Student: The target is a DNA-binding protein from Phycisphaerae.

Target sequence: MIEENKKPLYLGAMARCLRVPATWLRAEADAGRIPHLRAGSALLFDPEVVERIVLDRLRESSTRTKGGDE

Starting nanobody, numbered sequentially along its chain: QVQLVESGGGLVQAGGSLRLSCAASGSITNPTAMGWYRQAPGKQRELVAAITYGGITDYADSVKGRFTISRDNAKNTVYLQMNSLKPGDTAVYYCNLILFRDDRFKLYWGQGTQVTVSS

Predicted complex (target, then binder):
């Protein structure tokens, strides 16, 4: 039995999963900020990898408070 | 406008459990990620747990195995089940979310709920 949620996603499906516009996701991929594979002219994304990158961005924006010291 | 309503905080004995809830409302649908942060007196704010719309989770090392984050996408609600609580877990717990708006990810915070773990 094939396990769910491990299949690569094309651009549109990945963008819907992230709740972002597909044009934004393509730009991030083209800039090398989001990992992907190219299959001909199409982009494929590993949803577990890409979603963790979004979590990392959330962590970065929240890990230092204004005026805080180490 | 985005509103975050936290509930479930309180006083509990060490070894006990609490369940925090945070409902997001307003001009949003299914944020990209939701999470919980905490800040104890004299310490920096730290991530406790976060969960994406697709269900990927991240936890601080100090809470792994004891805390579980989950979300109900139909209700835009995130939960934090906190088990085996320790006095070191005492803090104000803040709900937050991130969503894509105005060509960028935007971060929104709740007002916080106090969790106090007595020995």
């Amino acid at each position: 039995m094939i396990e769910e949620n491990k299949k690569p996603l094309y651009l549109g499906a990945m963008a819907r999963c992230l709740r972002v516009p597909a044009t934004w996701l393509r730009a991030e991929a083209d800039a090398g900020r989001i990992p992907h594979l190219r299959a001909g002219s199409a982009l494929l994304f590993d949803p577990e990898v890409v979603e963790r990158i979004v979590l990392d961005r959330l962590r970065e924006s929240s890990t230092r408070t204004k005026g805080g010291d180490e | 406008q985005v509103q975050l309503v936290e509930s479930g905080g309180g006083l509990v004995q060490a070894g006990g459990s609490l369940r925090l809830s945070c409902a997001a409302s307003g001009s949003i649908t299914n944020p990209t990620a939701m999470g919980w942060y905490r800040q104890a007196p004299g310490k920096q704010r730290e991530l406790v747990a976060a969960i994406t719309y697709g269900g990927i989770t991240d936890y601080a090392d100090s809470v792994k195995g004891r805390f579980t984050i989950s979300r109900d996408n139909a209700k835009n609600t995130v939960y934090l089940q906190m088990n085996s609580l320790k006095p070191g877990d005492t803090a104000v717990y803040y709900c937050n979310l991130i969503l894509f708006r105005d060509d960028r990810f935007k971060l929104y915070w709740g007002q916080g709920t106090q969790v106090t773990v007595s020995s």

Every structure here is predicted, and every binding outcome is inferred from those structures rather than measured.

In the first trial, do P31Y and M34R give the binder better affinity than the starting sequence has?

Tutor: Yes, far better predicted affinity, and this becomes the parent sequence. Neither CDR1 position holds a steady contact beforehand. Afterwards Y31 only grazes the target's L18 and R19, and R34 still has no lasting partner. The benefit may be indirect: the binder's N30 gains a hydrogen bond to target R19, while its T32 and Y37 settle against target L58 and T63, respectively.

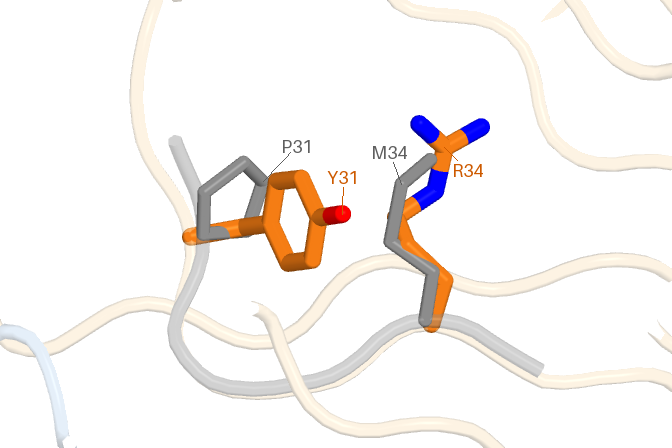
P31Y and M34R, with old side chains gray and new ones orange; target residues, blue in other close-ups, are too distant to appear. Each close-up shows one of several predicted models, with close polar atoms joined by dashes; the text counts only contacts that most of the models share.

Student: In short, what is the expected effect of N30E with F105Y?

Tutor: They are expected to diminish binding greatly. In the parent sequence, N30 hydrogen-bonds to target R19, and F105 in CDR3 rests on the target's V20, W24 and L58. A hydroxyl may suit that greasy patch poorly, but the variant cannot be placed reliably, so its contacts are unknown.

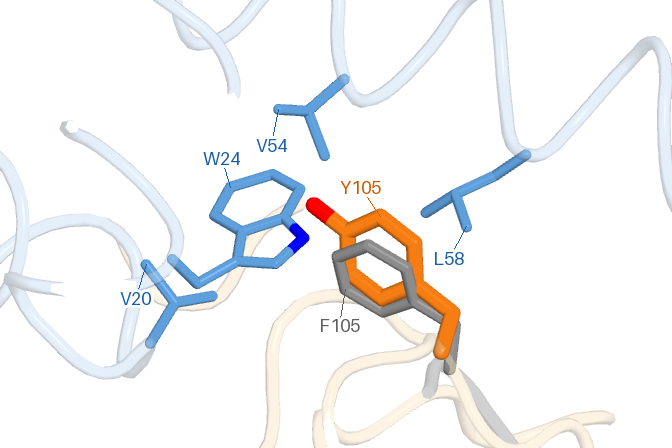
F105Y beside target V20, W24, V54 and L58.

Student: Could T32G, G55P and D58E weaken the interaction?

Tutor: Yes, they are predicted to weaken it severely, and no dependable binding arrangement emerges. Glycine removes the CDR1 side chain that bonds to the backbone of target L18. In CDR2, proline may strain the loop, and glutamate lengthens the acid that pairs with target R59. Any of these could be responsible.

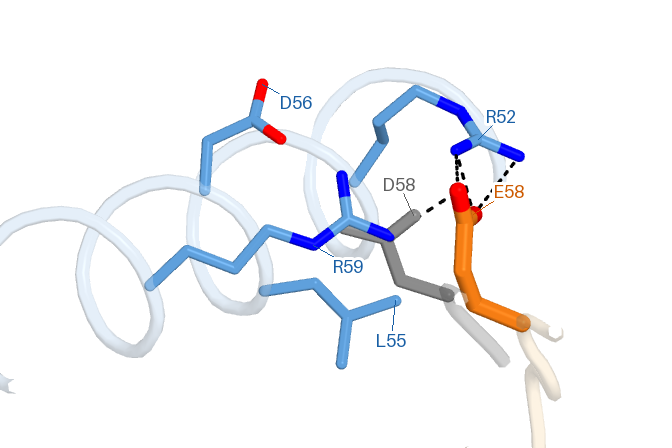
D58E among target R52, L55, D56 and R59.

Student: Characterise the effect of Y31M, D58M and L107R.

Tutor: Neutral: predicted binding is about the same, so the parent sequence stays. M58 trades the salt bridge with target R59 for packing along target L55, D56 and R59, and removes a like charge near that aspartate. R107 in CDR3 pairs with target D69 and bonds to the backbone of target L58. Losses elsewhere, including the binder's N30 hydrogen bond, may offset these gains.

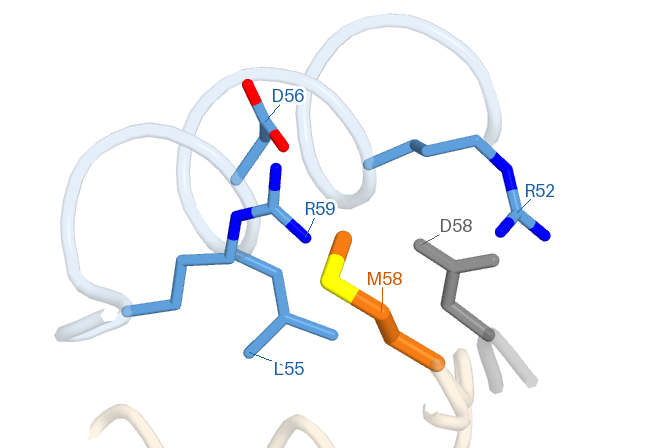
D58M with target R52, L55, D56 and R59.

Student: Do T52I and F100E make a better or a worse binder?

Tutor: A far worse binder, by prediction. I52 in CDR2 still lies against target E51 and L55 but lacks the hydroxyl that bonds to the glutamate. E100 in CDR3 keeps touching target V20 and P21 but loses W24. Putting a charge where an aromatic ring covers a nonpolar surface is probably costly.

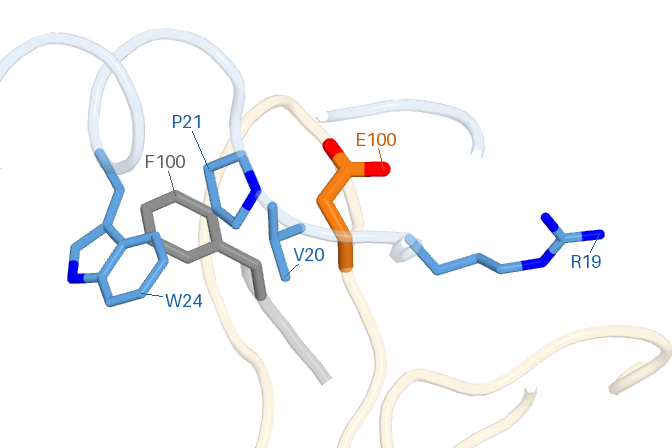
F100E near target R19, V20, P21 and W24.

Student: State how I56R and I98L alter the interaction.

Tutor: The modelled interaction is diminished. R56 in CDR2 forms a salt bridge with target E51, but also approaches the positive target K6, which may cancel the benefit. L98 in CDR3 meets target L58 just as isoleucine does, although the binder's T32 and F105 both lose their hold on that leucine.

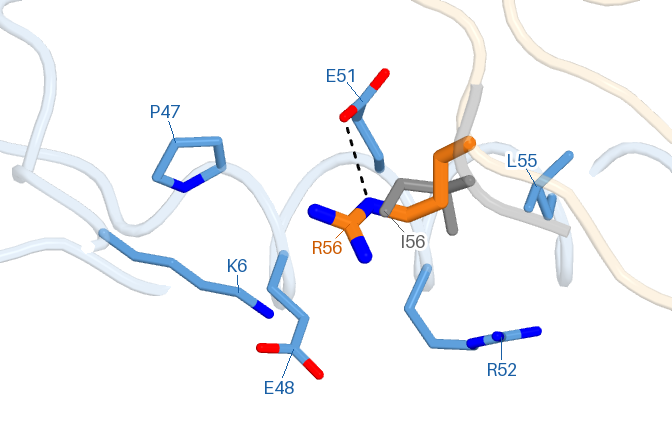
I56R with target K6, E48, E51 and R52.

Student: Do F100S and F105W give better affinity than the parent sequence has?

Tutor: No, far poorer predicted affinity. The two phenylalanines together cover the target's V20, P21, W24 and L58. Serine removes one ring and tryptophan enlarges the other, plausibly spoiling the fit, though there is no trustworthy model of the new complex to confirm it.

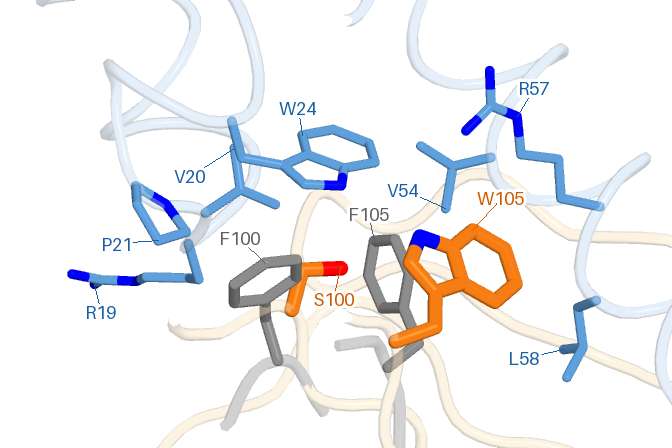
F100S and F105W around target V20, P21, W24 and L58.

Student: Briefly, what should Y53G with F105Y do to binding?

Tutor: They are expected to diminish it sharply. Y53 in CDR2 leans on target R19 and hydrogen-bonds to it, and glycine has no side chain for either job. The new contacts cannot be established. Both trials with F105Y fare badly, but each also changes a partner of target R19, so the tyrosine alone cannot be blamed.

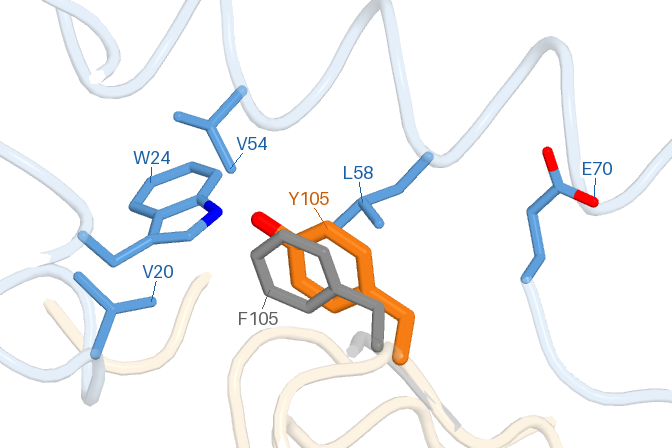
F105Y with target V20, W24, V54, L58 and E70.

Student: Could I28T and T32V weaken the interaction?

Tutor: Unlikely; they are predicted to strengthen it, and both enter the parent sequence. Position 28 in CDR1 has no stable contact either way. V32 gives up threonine's bond to the backbone of target L18 and lies against target R19, whose long carbon stem can suit a small nonpolar group. The binder's L107 also closes onto target S61 and S62, so better packing may outweigh the lost hydrogen bonding.

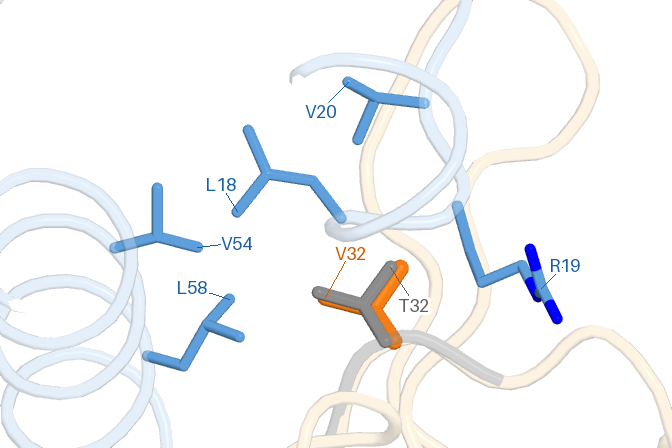
T32V among target L18, R19, V20, V54 and L58.

Student: How would you characterise N30S with T57S?

Tutor: Neutral: computed binding is essentially unaltered, and neither is kept. Position 57 in CDR2 bonds to target R52 through its own backbone, which serine does equally well. S30 loses the hydrogen bond to target R19 and merely brushes it, suggesting that this bond is dispensable here.

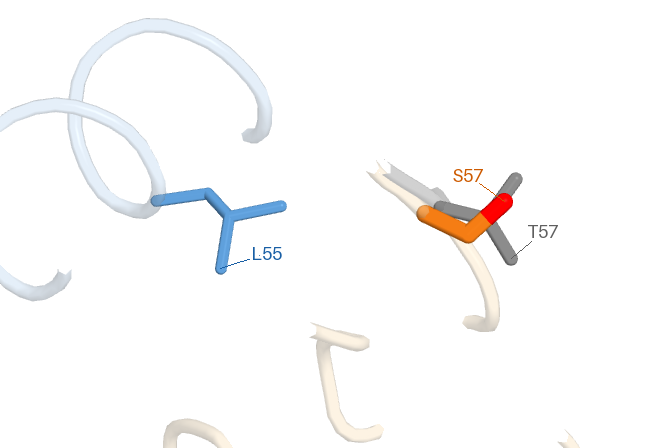
T57S beside target L55.

Student: Is the binder better or worse with N96P and I98V?

Tutor: Far worse, according to the prediction. N96, at the base of CDR3, hydrogen-bonds to target S62, whereas proline makes no lasting contact and may distort the backbone. The smaller V98 still reaches target L58, which makes proline the likelier cause.

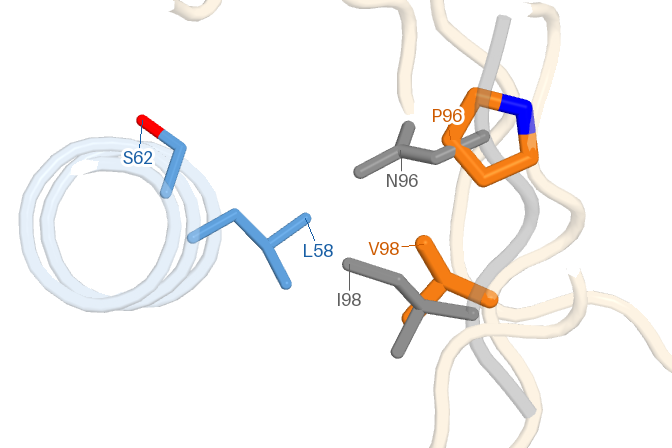
N96P and I98V with target L58 and S62.

Student: How do Y31L, A33S and F105E alter the interaction?

Tutor: The predicted interaction is greatly diminished. The binder's Y31 and A33 only skim the target, while F105 sits on target V20, W24 and L58. A carboxylate on that hydrophobic surface is the obvious suspect, but the variant's placement is too uncertain to show what happens.

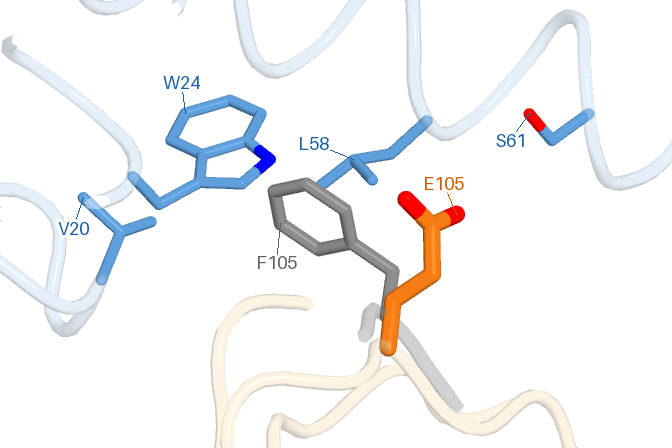
F105E near target V20, W24, L58 and S61.

Student: Do T29S, I56S and I98L improve on the affinity of the parent sequence?

Tutor: Yes, predicted affinity is better, and all three mutations are carried forward. S56 adds a hydrogen bond to target E51, and a small hydroxyl plausibly suits this acidic spot better than isoleucine. Position 29 stays off the interface, and L98 keeps the contact with target L58. I98L also appears in the poorer I56R variant, which points toward serine 56 without isolating it. The gain comes despite the binder's D58 losing its salt bridge to target R59.

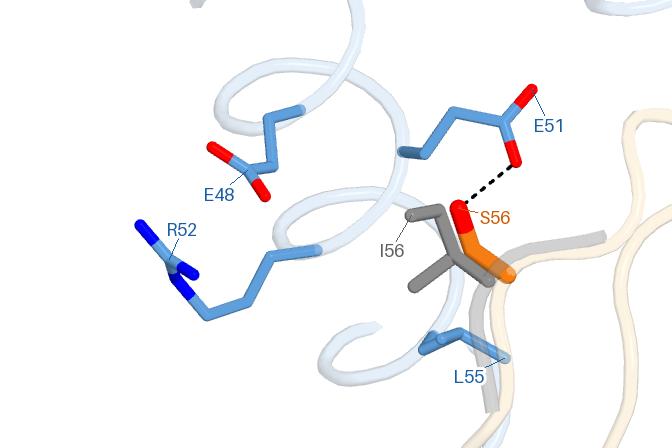
I56S among target E48, E51, R52 and L55.

Student: What is the expected effect of N96G and R104I?

Tutor: They are expected to diminish binding heavily. Glycine, like proline, loses the hydrogen bond to target S62, and it may loosen the base of CDR3. I104 gains only a glancing touch on target E70. Farther away, the binder's N30 lets go of target R19, and its Y37 leaves target T63.

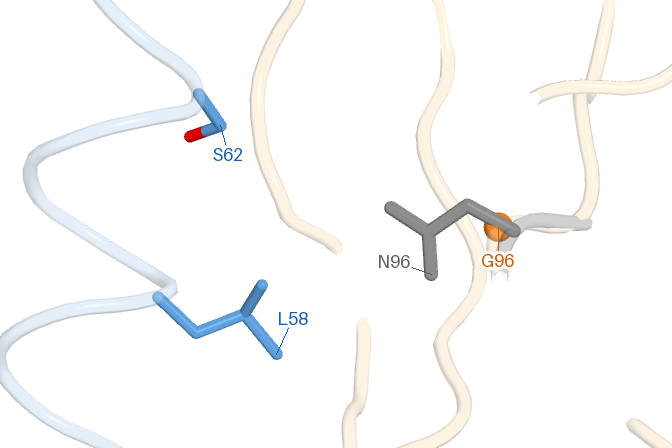
N96G beside target L58 and S62.

Student: Could G54S, K106H and L107E weaken the interaction?

Tutor: Yes, a large weakening is predicted. The direct contacts do not explain it: S54 gains a hydrogen bond to target E51, E107 swaps packing on target S61 for a hydrogen bond, and position 106 stays clear. The cost may lie nearby, where the binder's R45 and N96 both lose their bonds to target S62.

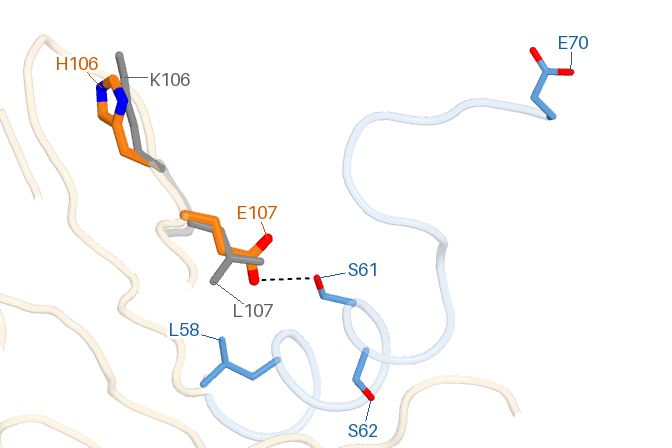
K106H and L107E with target L58, S61, S62 and E70.

Student: Characterise the effect of G54V with N96L.

Tutor: Unfavourable: predicted binding suffers. V54 in CDR2 now presses against target C17, and L96 reaches target L58, but the hydrogen bond to target S62 is gone again. The added nonpolar contact apparently does not make up for it, although losing glycine's flexibility could also matter.

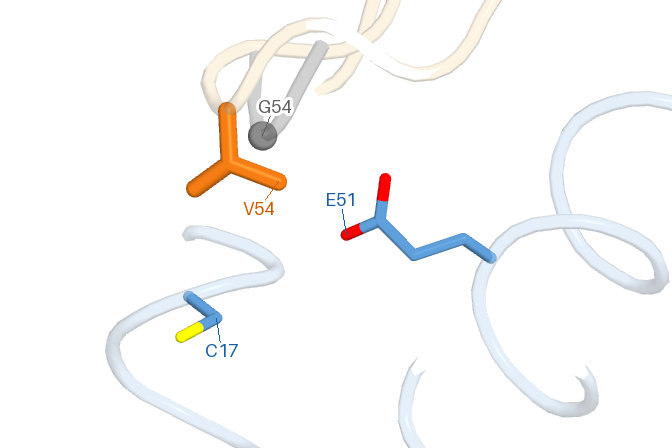
G54V near target C17 and E51.

Student: Assess whether V32L and F100M make a better or a worse binder.

Tutor: A much worse binder in the model. M100 touches the same target V20, P21 and W24 as phenylalanine, though without a flat ring. The larger L32 moves from target R19 to V20 and V54, and the binder's N30 and Y53 both lose their hydrogen bonds to that arginine. Extra bulk at position 32 may disturb the loops around it.

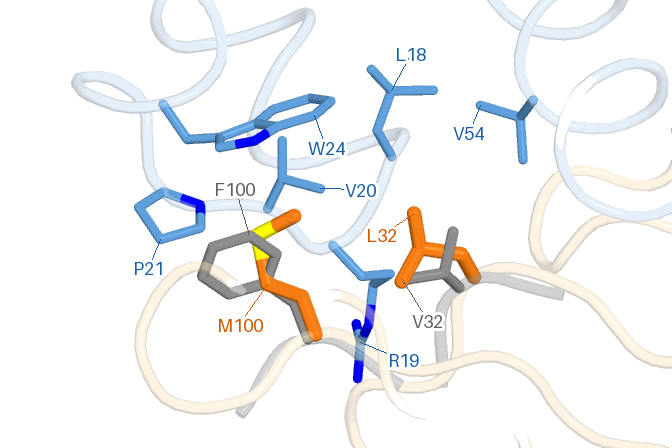
V32L and F100M with target R19, V20, P21, W24 and V54.

Student: State how Y31I and F105Q change the interaction.

Tutor: The computed interaction is diminished. Position 31 remains at the fringe, but Q105 gives up the packing on target V20 and W24, keeping only a faint touch on the tryptophan. A polar amide seems a poor substitute for the ring. The binder's N30 and V32 also slip off target R19.

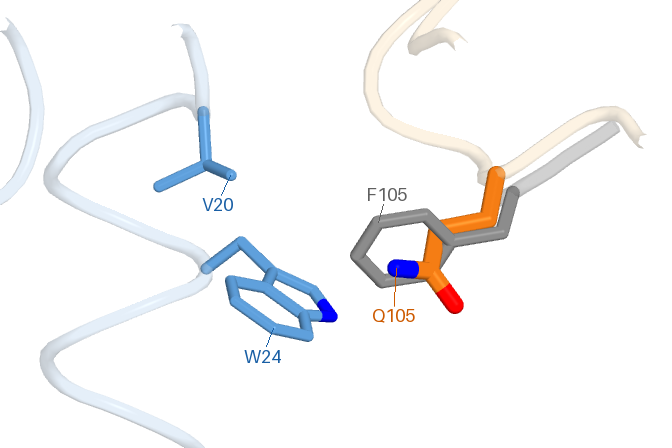
F105Q beside target V20 and W24.

Student: Do R34Y and D58R give better affinity than the parent sequence has?

Tutor: No, far poorer affinity is predicted. Position 34 hardly reaches target L58 with either side chain. R58 forms a salt bridge with target D56 but sits close to target R59, so reversing the charge may just exchange one repulsion for another. The binder's N30 also loses target R19, and its F100 loses target V20. Since R34 belongs to the first trial's improvement, removing it could contribute too.

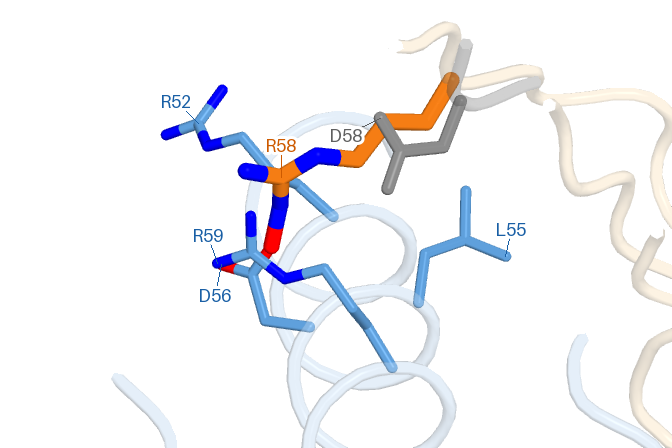
D58R among target R52, L55, D56 and R59.

Student: Which design is best overall?

Tutor: The one carrying I28T, T29S, P31Y, T32V, M34R, I56S and I98L. It is predicted to bind far better than the starting nanobody, and its interface is modelled with confidence.

Final sequence: QVQLVESGGGLVQAGGSLRLSCAASGSTSNYVARGWYRQAPGKQRELVAAITYGGSTDYADSVKGRFTISRDNAKNTVYLQMNSLKPGDTAVYYCNLLLFRDDRFKLYWGQGTQVTVSS

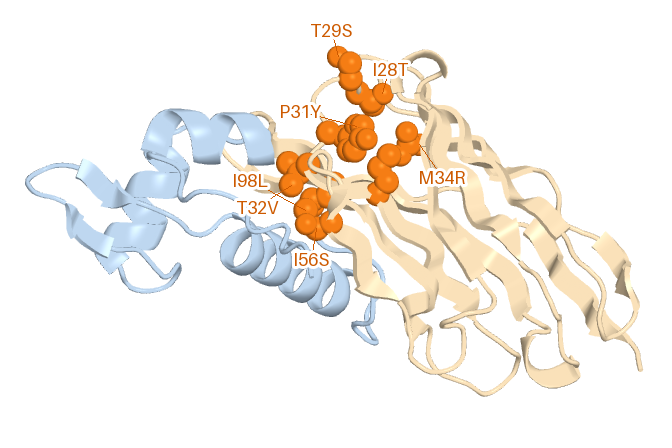
The whole final complex, with the target pale blue, the binder pale orange and the side chains that differ from the start as orange spheres.

Student: What does this target want from a binder?

Tutor: Every trial combines mutations, so the preferences at single positions are inferences. The predictions favour phenylalanines at binder positions 100 and 105, covering the target's hydrophobic V20, P21 and W24, with leucine or isoleucine at 98 against target L58. Around target R19, they favour a compact valine at 32 and a hydrogen-bonding tyrosine at 53, with asparagine or serine at 30.

Target E51 appears best served by small hydroxyl side chains, the binder's T52 and S56. Target S62 appears to want the hydrogen bond from binder N96, supported by framework residues Y37, R45 and W109, with the binder's L107 on neighbouring target S61. The binder's Y31 and R34 are favoured as a pair despite little direct contact.

The predictions argue against replacing either phenylalanine, especially with something polar or charged, against giving up N96, and against glycine or leucine at 32. Arginine at binder position 56 or 58 also fares poorly: on this surface of mixed charges, each gains a salt bridge but lands beside a like charge.